Side-chain edits in a nanobody modelled against a Corynebacterium diphtheriae regulator

A surface made of small aliphatic side chains, loop backbone and scattered polar groups poses a problem of balance: a binder must cover the nonpolar parts while finding partners for any polar atoms it shields from water. The surface in question belonged to a helix-turn-helix transcriptional regulator from Corynebacterium diphtheriae, possibly represented by just one domain, and the binder was a 124-residue nanobody (VHH). All structures and outcomes came from computational predictions assessed at the interface, and none was measured.

Target sequence: MEKGETTLAKITKNAPTVARALELKPQQSFEELLRTTGLSQGQLKFALDKLQAVGLVVREGGWGVHGTTYHWSAQT

Starting nanobody: QVQLQQSGGGLVQAGGSLRLSCAASGRTSNILITGWFRQAPGKEREFVGGIIVPADYTTYADSVRGRFTISRDDAKATVYLQMNSLKPEDTAVYYCATRTLASRIGNPRLYRIWGQGTQVTVSS

The predicted pose of the binder on its target:
């Protein structure tokens, strides 16, 4: 386990899984993340909320809430 | 709002070490991201590394990974860049920058608040 993954697990259990998905395929919707992470809806929502609260995930939306996607803030 | 004061830097032999400081003043509790960038003569400003403050999460450009370390002193509102195993190609003006909004840490265009810059020169 790399240093970054150990740090992420301190935020929430599923944070490393979400981070890996967003690093491999940036800019995913919630539904895409359900598929790429294999998490349940509740697990994914909880992880995204925690990651967004600490600034690691950025929500980007289209007009209104349609087309909302998630980005990994630490992506260089 | 927020002002950044840089210190450290200078001339060092290849293989040596330096520590740069980026001290924030003003409404520092709003800082979410601090990034380090560098610019060599004739080149564009490039990302070196950064910290996402609430997560205490650091990330680095591949060219410095394993050699540079970012740390933070919350009481002093100061971010440090520890540079080890320095190479001549690390020679540049180093800048710290900060944002109060979450965004991509490595994109210099997204930062509004910048330090004044400090020269680092690594001789062979």
């Amino acid at each position: 386990m790399e240093k970054g993954e150990t740090t992420l697990a301190k935020i929430t259990k599923n944070a490393p899984t979400v981070a890996r998905a967003l690093e491999l395929k940036p800019q995913q919707s919630f539904e895409e993340l359900l598929r790429t992470t294999g998490l349940s809806q509740g697990q994914l929502k909880f992880a995204l909320d925690k990651l967004q609260a600490v600034g690691l995930v950025v929500r980007e939306g289209g007009w209104g809430v349609h087309g909302t996607t998630y980005h990994w803030s630490a992506q260089t | 709002q927020v002002q950044l004061q840089q210190s450290g830097g200078g001339l060092v032999q290849a293989g040596g070490s330096l520590r740069l400081s980026c001290a924030a003043s003003g409404r520092t509790s709003n800082i979410l991201i601090t990034g380090w960038f560098r610019q060599a003569p004739g080149k564009e400003r490039e990302f070196v590394g950064g910290i996402i403050v609430p997560a205490d999460y650091t990330t680095y450009a591949d060219s410095v990974r394993g050699r540079f370390t970012i740390s933070r002193d919350d009481a002093k509102a100061t971010v440090y860049l520890q540079m080890n195993s320095l190479k001549p190609e690390d020679t540049a003006v180093y800048y710290c920058a900060t944002r109060t909004l979450a965004s991509r840490i490595g994109n210099p265009r997204l930062y509004r608040i910048w330090g004044q810059g400090t020269q680092v020169t690594v001789s062979s």

Residues were numbered sequentially along each chain, without an antibody numbering scheme. In the starting model, binder CDR2 residues I52, P54, A55, Y57 and T59 together covered target V54, G55, L56, S73 and A74, with Y57 also reaching target G4 and L8. In CDR3, binder R104 hydrogen-bonded to target H71, and binder I105 made a backbone-to-backbone hydrogen bond with target S73. Framework F47 rested on target T76. Each round applied one binder edit to the parent, meaning the best design so far, and was judged against it.

In round 1, predicted binding worsened with P54G. The CDR2 proline had rested on V54, in a target helix, and the glycine variant could not be placed with confidence. Glycine offers no side chain to cover a valine and makes a loop more flexible, either of which may have contributed. The parent was kept.

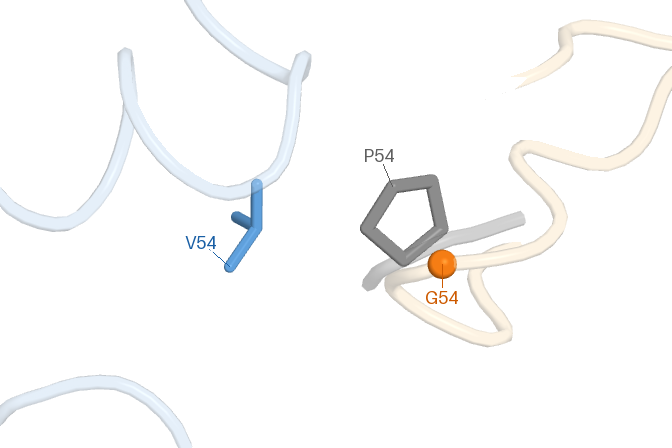
P54G near target V54, with the variant laid onto the parent's pose; in the close-ups the old side chain is gray, the new one orange and target residues blue. In every panel, a dashed line is a polar contact in that particular model; the discussion ignores those that don't recur across predictions.

In round 2, I52H gave what was probably a better binder, according to the model. The isoleucine had packed against target G55, L56, S73 and A74, all in loops. Histidine preserved that packing and added hydrogen bonds to the G55 backbone and to S73, while the backbone of binder S103 also gained a hydrogen bond to S73. A flat ring with polar nitrogens apparently suited a spot where nonpolar surface and polar groups lay side by side. I52H was carried forward.

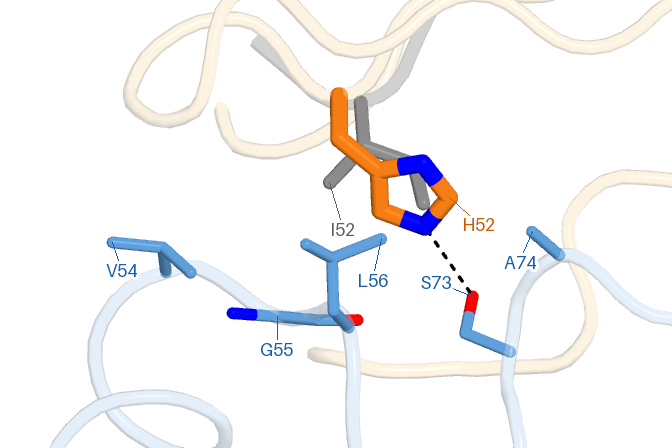
I52H with target V54, G55, L56, S73 and A74.

In round 3, the R104M variant showed much poorer predicted binding. The CDR3 arginine had both packed against and hydrogen-bonded to H71, on a target strand, and no reliable pose emerged with methionine. Methionine cannot reproduce the hydrogen bonding of a guanidinium group, on which this particular parent may have depended. The edit was dropped.

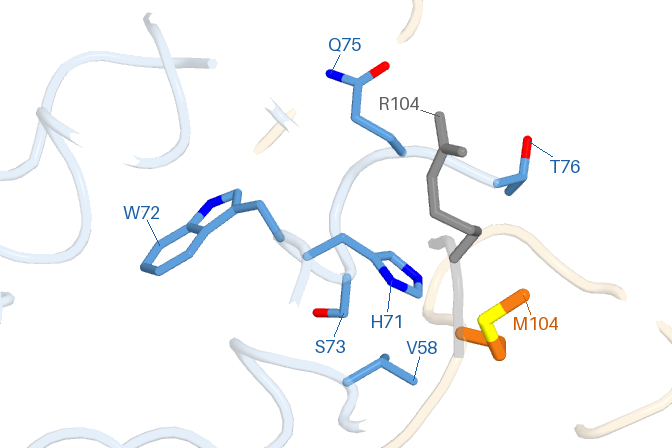
R104M with target V58, H71, W72, S73, Q75 and T76.

In round 4, calculations indicated that H52D strongly disfavored complex formation. The histidine had supplied packing and hydrogen bonds around target G55 and S73, whereas the aspartate variant had no well-defined placement. A carboxylate is smaller, costly to remove from water and unable to donate a hydrogen bond to a backbone carbonyl, which plausibly made it a poor substitute. Histidine stayed.

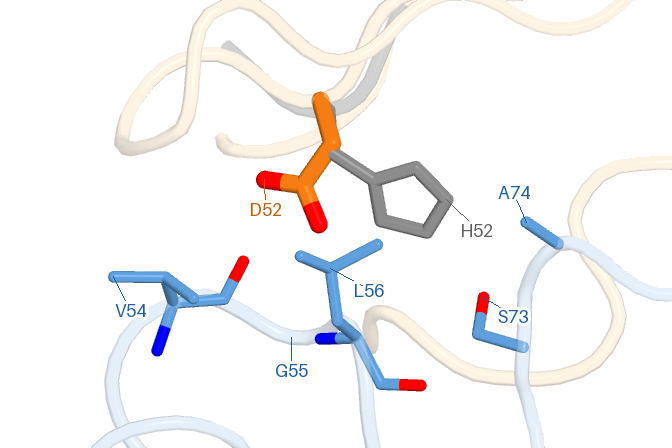
H52D laid onto the parent's pose, with target V54, G55, L56, S73 and A74.

In round 5, P54K was predicted to enhance affinity greatly relative to the parent. Lysine packed against target V54, as proline had, and no salt bridge appeared, so the contacts did not explain the size of the gain. The methylene groups of lysine can cover a valine while its charged tip stays in water, and replacing proline may also have let CDR2 settle differently. The design with I52H and P54K became the parent.

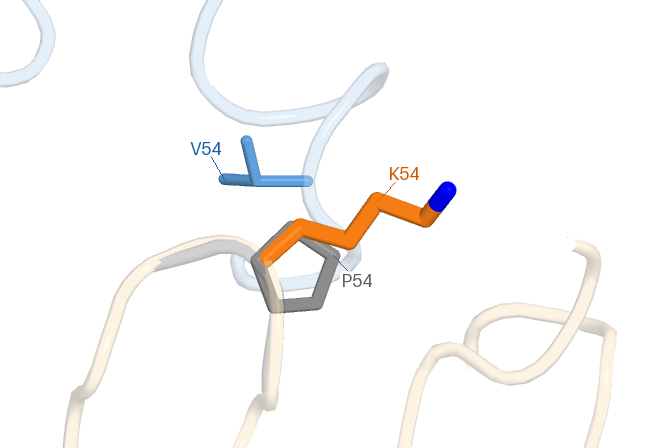
P54K with target V54.

In round 6, Y57D seemed to diminish predicted affinity sharply. In this parent the CDR2 tyrosine spanned target T7 and L8 on a helix, L56 and A74 in loops, and W72 on a strand. With aspartate, the model could not settle on a pose. A short, charged side chain was presumably ill suited to this broad and mostly nonpolar patch, and the edit was discarded.

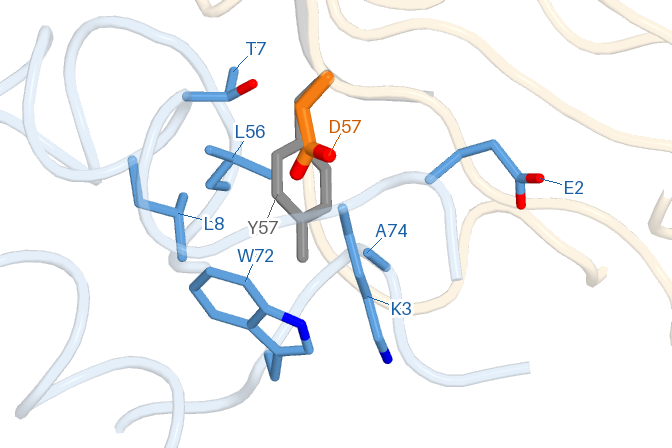
Y57D laid onto the parent's pose, with target E2, K3, T7, L8, L56, W72 and A74.

In round 7, predicted binding worsened markedly with I105S. The CDR3 isoleucine had packed on target S73 and A74 alongside its backbone hydrogen bond with S73. Serine retained that bond and added another to the S73 backbone, but lost the packing. The extra polar contact apparently could not compensate for the missing nonpolar cover, and isoleucine was retained.

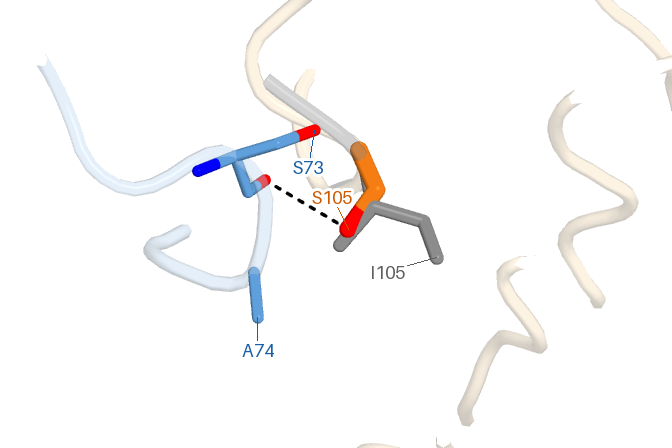
I105S with target S73 and A74.

In round 8, T59F was modelled as probably a far worse binder. The CDR2 threonine had sat against target A74, and the phenylalanine variant yielded no trustworthy pose. Binder H52, Y57 and I105 also converged on that alanine, so there may have been too little room for an aromatic ring. The parent stood.

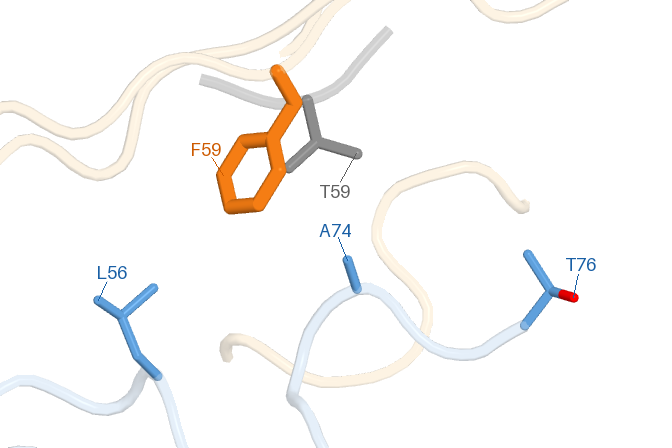
T59F with target L56, A74 and T76.

In round 9, the H52T variant showed far poorer predicted binding. Threonine still touched target L56, but the packing on G55, S73 and A74 disappeared, along with the histidine's hydrogen bonds. Together with the isoleucine and aspartate results, this suggested that the position needed enough reach to fill the space as well as suitably placed polar atoms. The edit was not kept.

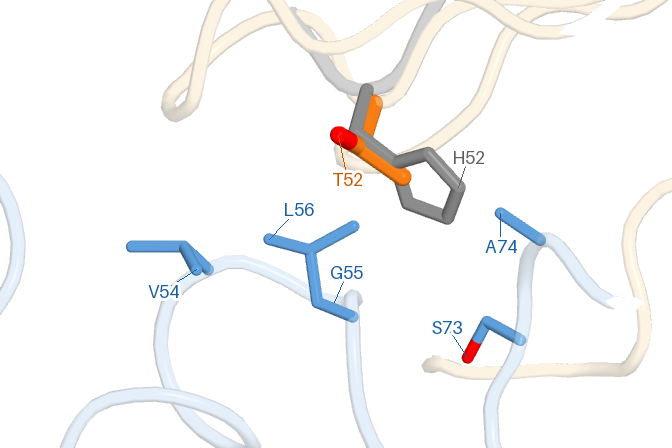
H52T with target V54, G55, L56, S73 and A74.

In round 10, calculations indicated that S103D heavily disfavored association with the target. This CDR3 serine had hydrogen-bonded to target S73 through its backbone, and the aspartate variant could not be positioned reliably. Aspartate has the same backbone atoms, so the cause more likely lay in its added charge or bulk, or in a change of loop shape. Serine remained.

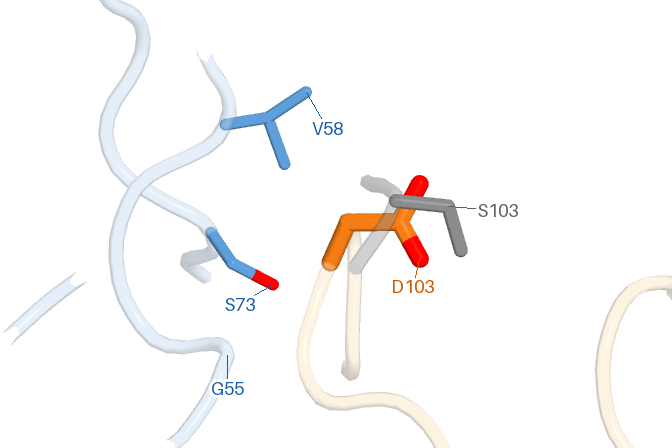
S103D with target G55, V58 and S73.

In round 11, Y57I was predicted to reduce affinity substantially compared with the parent. The tyrosine's packing across target T7, L8, L56, W72 and A74 gave way to an uncertain pose. Because isoleucine is nonpolar, the result suggested that hydrophobicity alone was insufficient, and that the length or flat face of the ring mattered. The parent was unchanged.

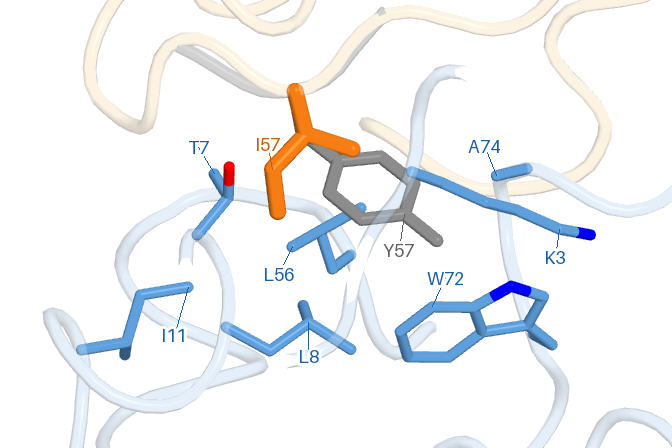
Y57I laid onto the parent's pose, with target K3, T7, L8, I11, L56, W72 and A74.

In round 12, Y57Q seemed to diminish affinity severely in the model. Again no dependable pose replaced the one in which tyrosine bridged the target's helix and loops. Glutamine is fairly long and can hydrogen-bond, but it probably lacked the broad nonpolar face needed against target L8, L56 and W72. The edit was set aside.

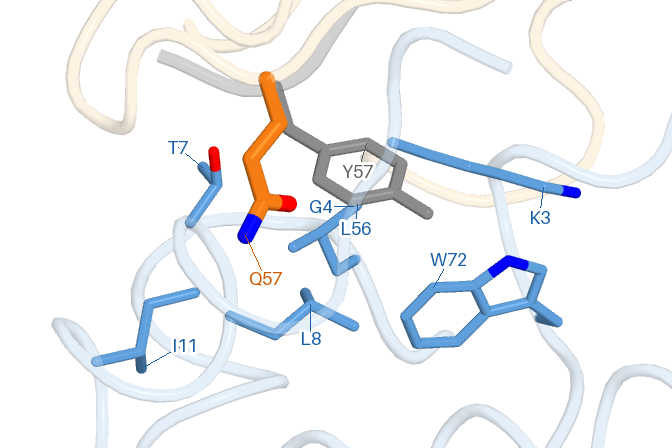
Y57Q laid onto the parent's pose, with target K3, G4, T7, L8, I11, L56 and W72.

In round 13, predicted binding worsened with A55S. The CDR2 alanine had nestled against target I11, V54 and L56, and serine kept the contacts with I11 and V54 while losing L56. Its hydroxyl gained no hydrogen bond to the target, so it may have been an uncompensated polar group among aliphatic neighbors. Alanine was kept.

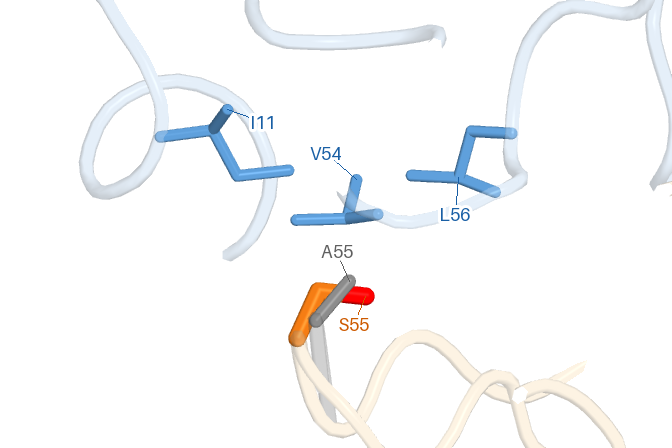
A55S with target I11, V54 and L56.

In round 14, Y57G was probably a much worse binder, by prediction. Glycine removed the entire side chain that had lain across target T7, L8, L56, W72 and A74, and the complex could not be modelled with confidence. Added flexibility might have played a part, but loss of the ring was the explanation shared by every replacement tried here. Tyrosine stayed.

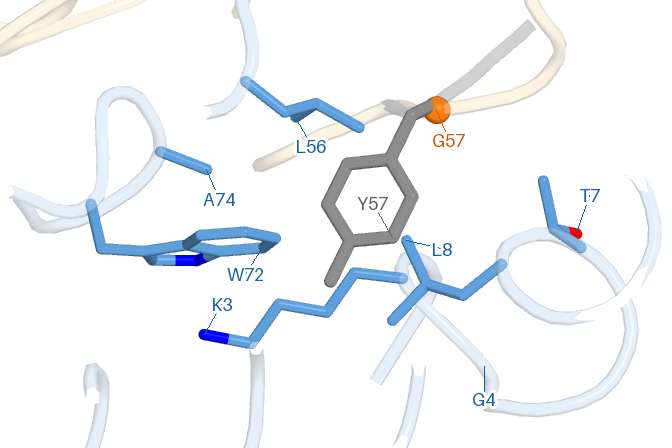
Y57G laid onto the parent's pose, with target K3, G4, T7, L8, L56, W72 and A74.

In round 15, the R104Q variant showed considerably poorer predicted binding. In the present parent, the arginine only grazed target H71 and S73 and no longer made its earlier hydrogen bond. Even so, the glutamine variant had no convincing pose. Such slight contacts did not account for so large a loss, and the edit was dropped.

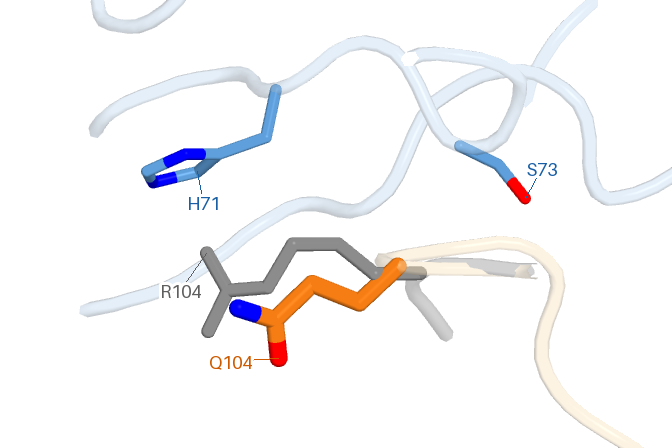
R104Q laid onto the parent's pose, with target H71 and S73.

In round 16, calculations indicated that R104M, now made in the parent carrying P54K, favored complex formation. Where arginine had merely brushed target H71 and S73, methionine packed on W72 and S73. The gain came although binder A55 lost its contact with target L56 and binder I105 its packing on S73. A flexible, nonpolar thioether plausibly suited the tryptophan better than the amide of glutamine did. The parent differed from that of round 3 only by P54K, and this time arginine had no hydrogen bond to give up, which may explain the reversal. R104M was carried forward.

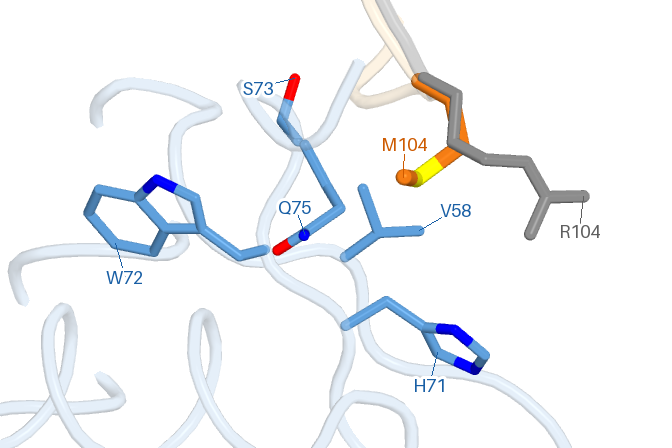
R104M with target V58, H71, W72, S73 and Q75.

In round 17, A102I was predicted to reduce affinity greatly relative to the parent. The CDR3 alanine had packed on target G55, and the isoleucine variant gave no credible pose. Glycine lets a partner approach the backbone closely, so a branched side chain may have been too large for the gap. The edit was discarded.

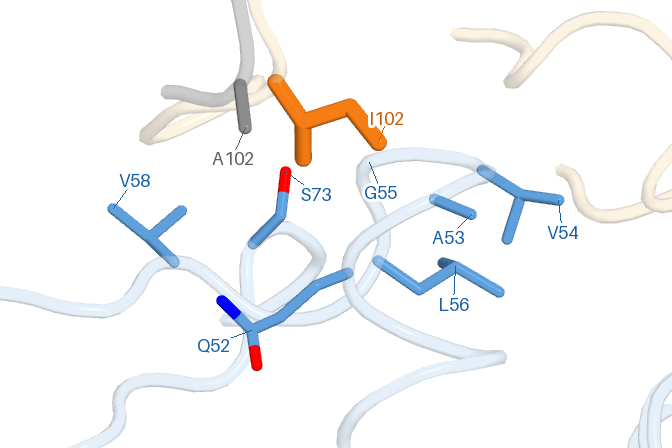
A102I laid onto the parent's pose, with target Q52, A53, V54, G55, L56, V58 and S73.

The best design overall was that of round 16, which carried I52H, P54K and R104M. Its modelled interface was confident, and it was predicted to bind far better than the starting nanobody.

Final nanobody: QVQLQQSGGGLVQAGGSLRLSCAASGRTSNILITGWFRQAPGKEREFVGGIHVKADYTTYADSVRGRFTISRDDAKATVYLQMNSLKPEDTAVYYCATRTLASMIGNPRLYRIWGQGTQVTVSS

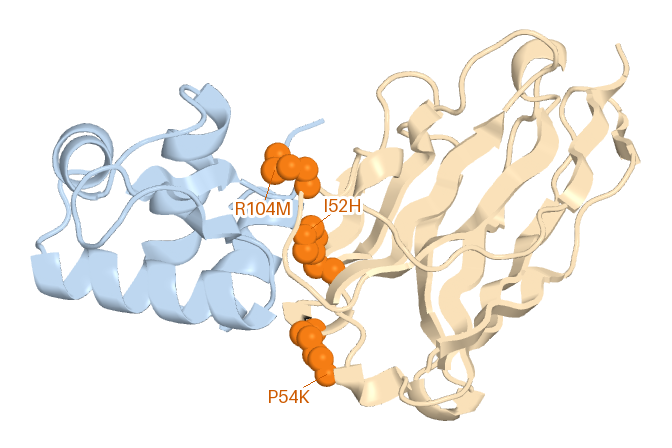
The final complex, with the target pale blue, the binder pale orange and side chains that differ from the start as orange spheres.

Overall, the predictions favored a binder that covered the target's V54 to L56 segment and W72 to A74 segment while hydrogen-bonding to G55 and S73. In CDR2, they favored histidine at binder position 52 to combine packing with those hydrogen bonds, and tyrosine at 57 to span target L8, L56 and A74, although no other aromatic residue was tried there. Lysine was preferred at binder position 54, against target V54, for reasons the contacts left open. In CDR3, binder S103 and I105 supplied backbone hydrogen bonds to target S73, and position 105 also called for nonpolar bulk against A74. Methionine at binder position 104, beside target W72, was favored only once K54 was present.

The close contacts suited the small residues already there, namely binder A55, T59 and A102. The predictions argued against large side chains at binder positions 59 and 102, aspartate at 52, 57 and 103, glycine at 54 and 57, glutamine at 104, smaller side chains at 52 and 57, and exchanging nonpolar packing for a serine hydroxyl at 55 or 105.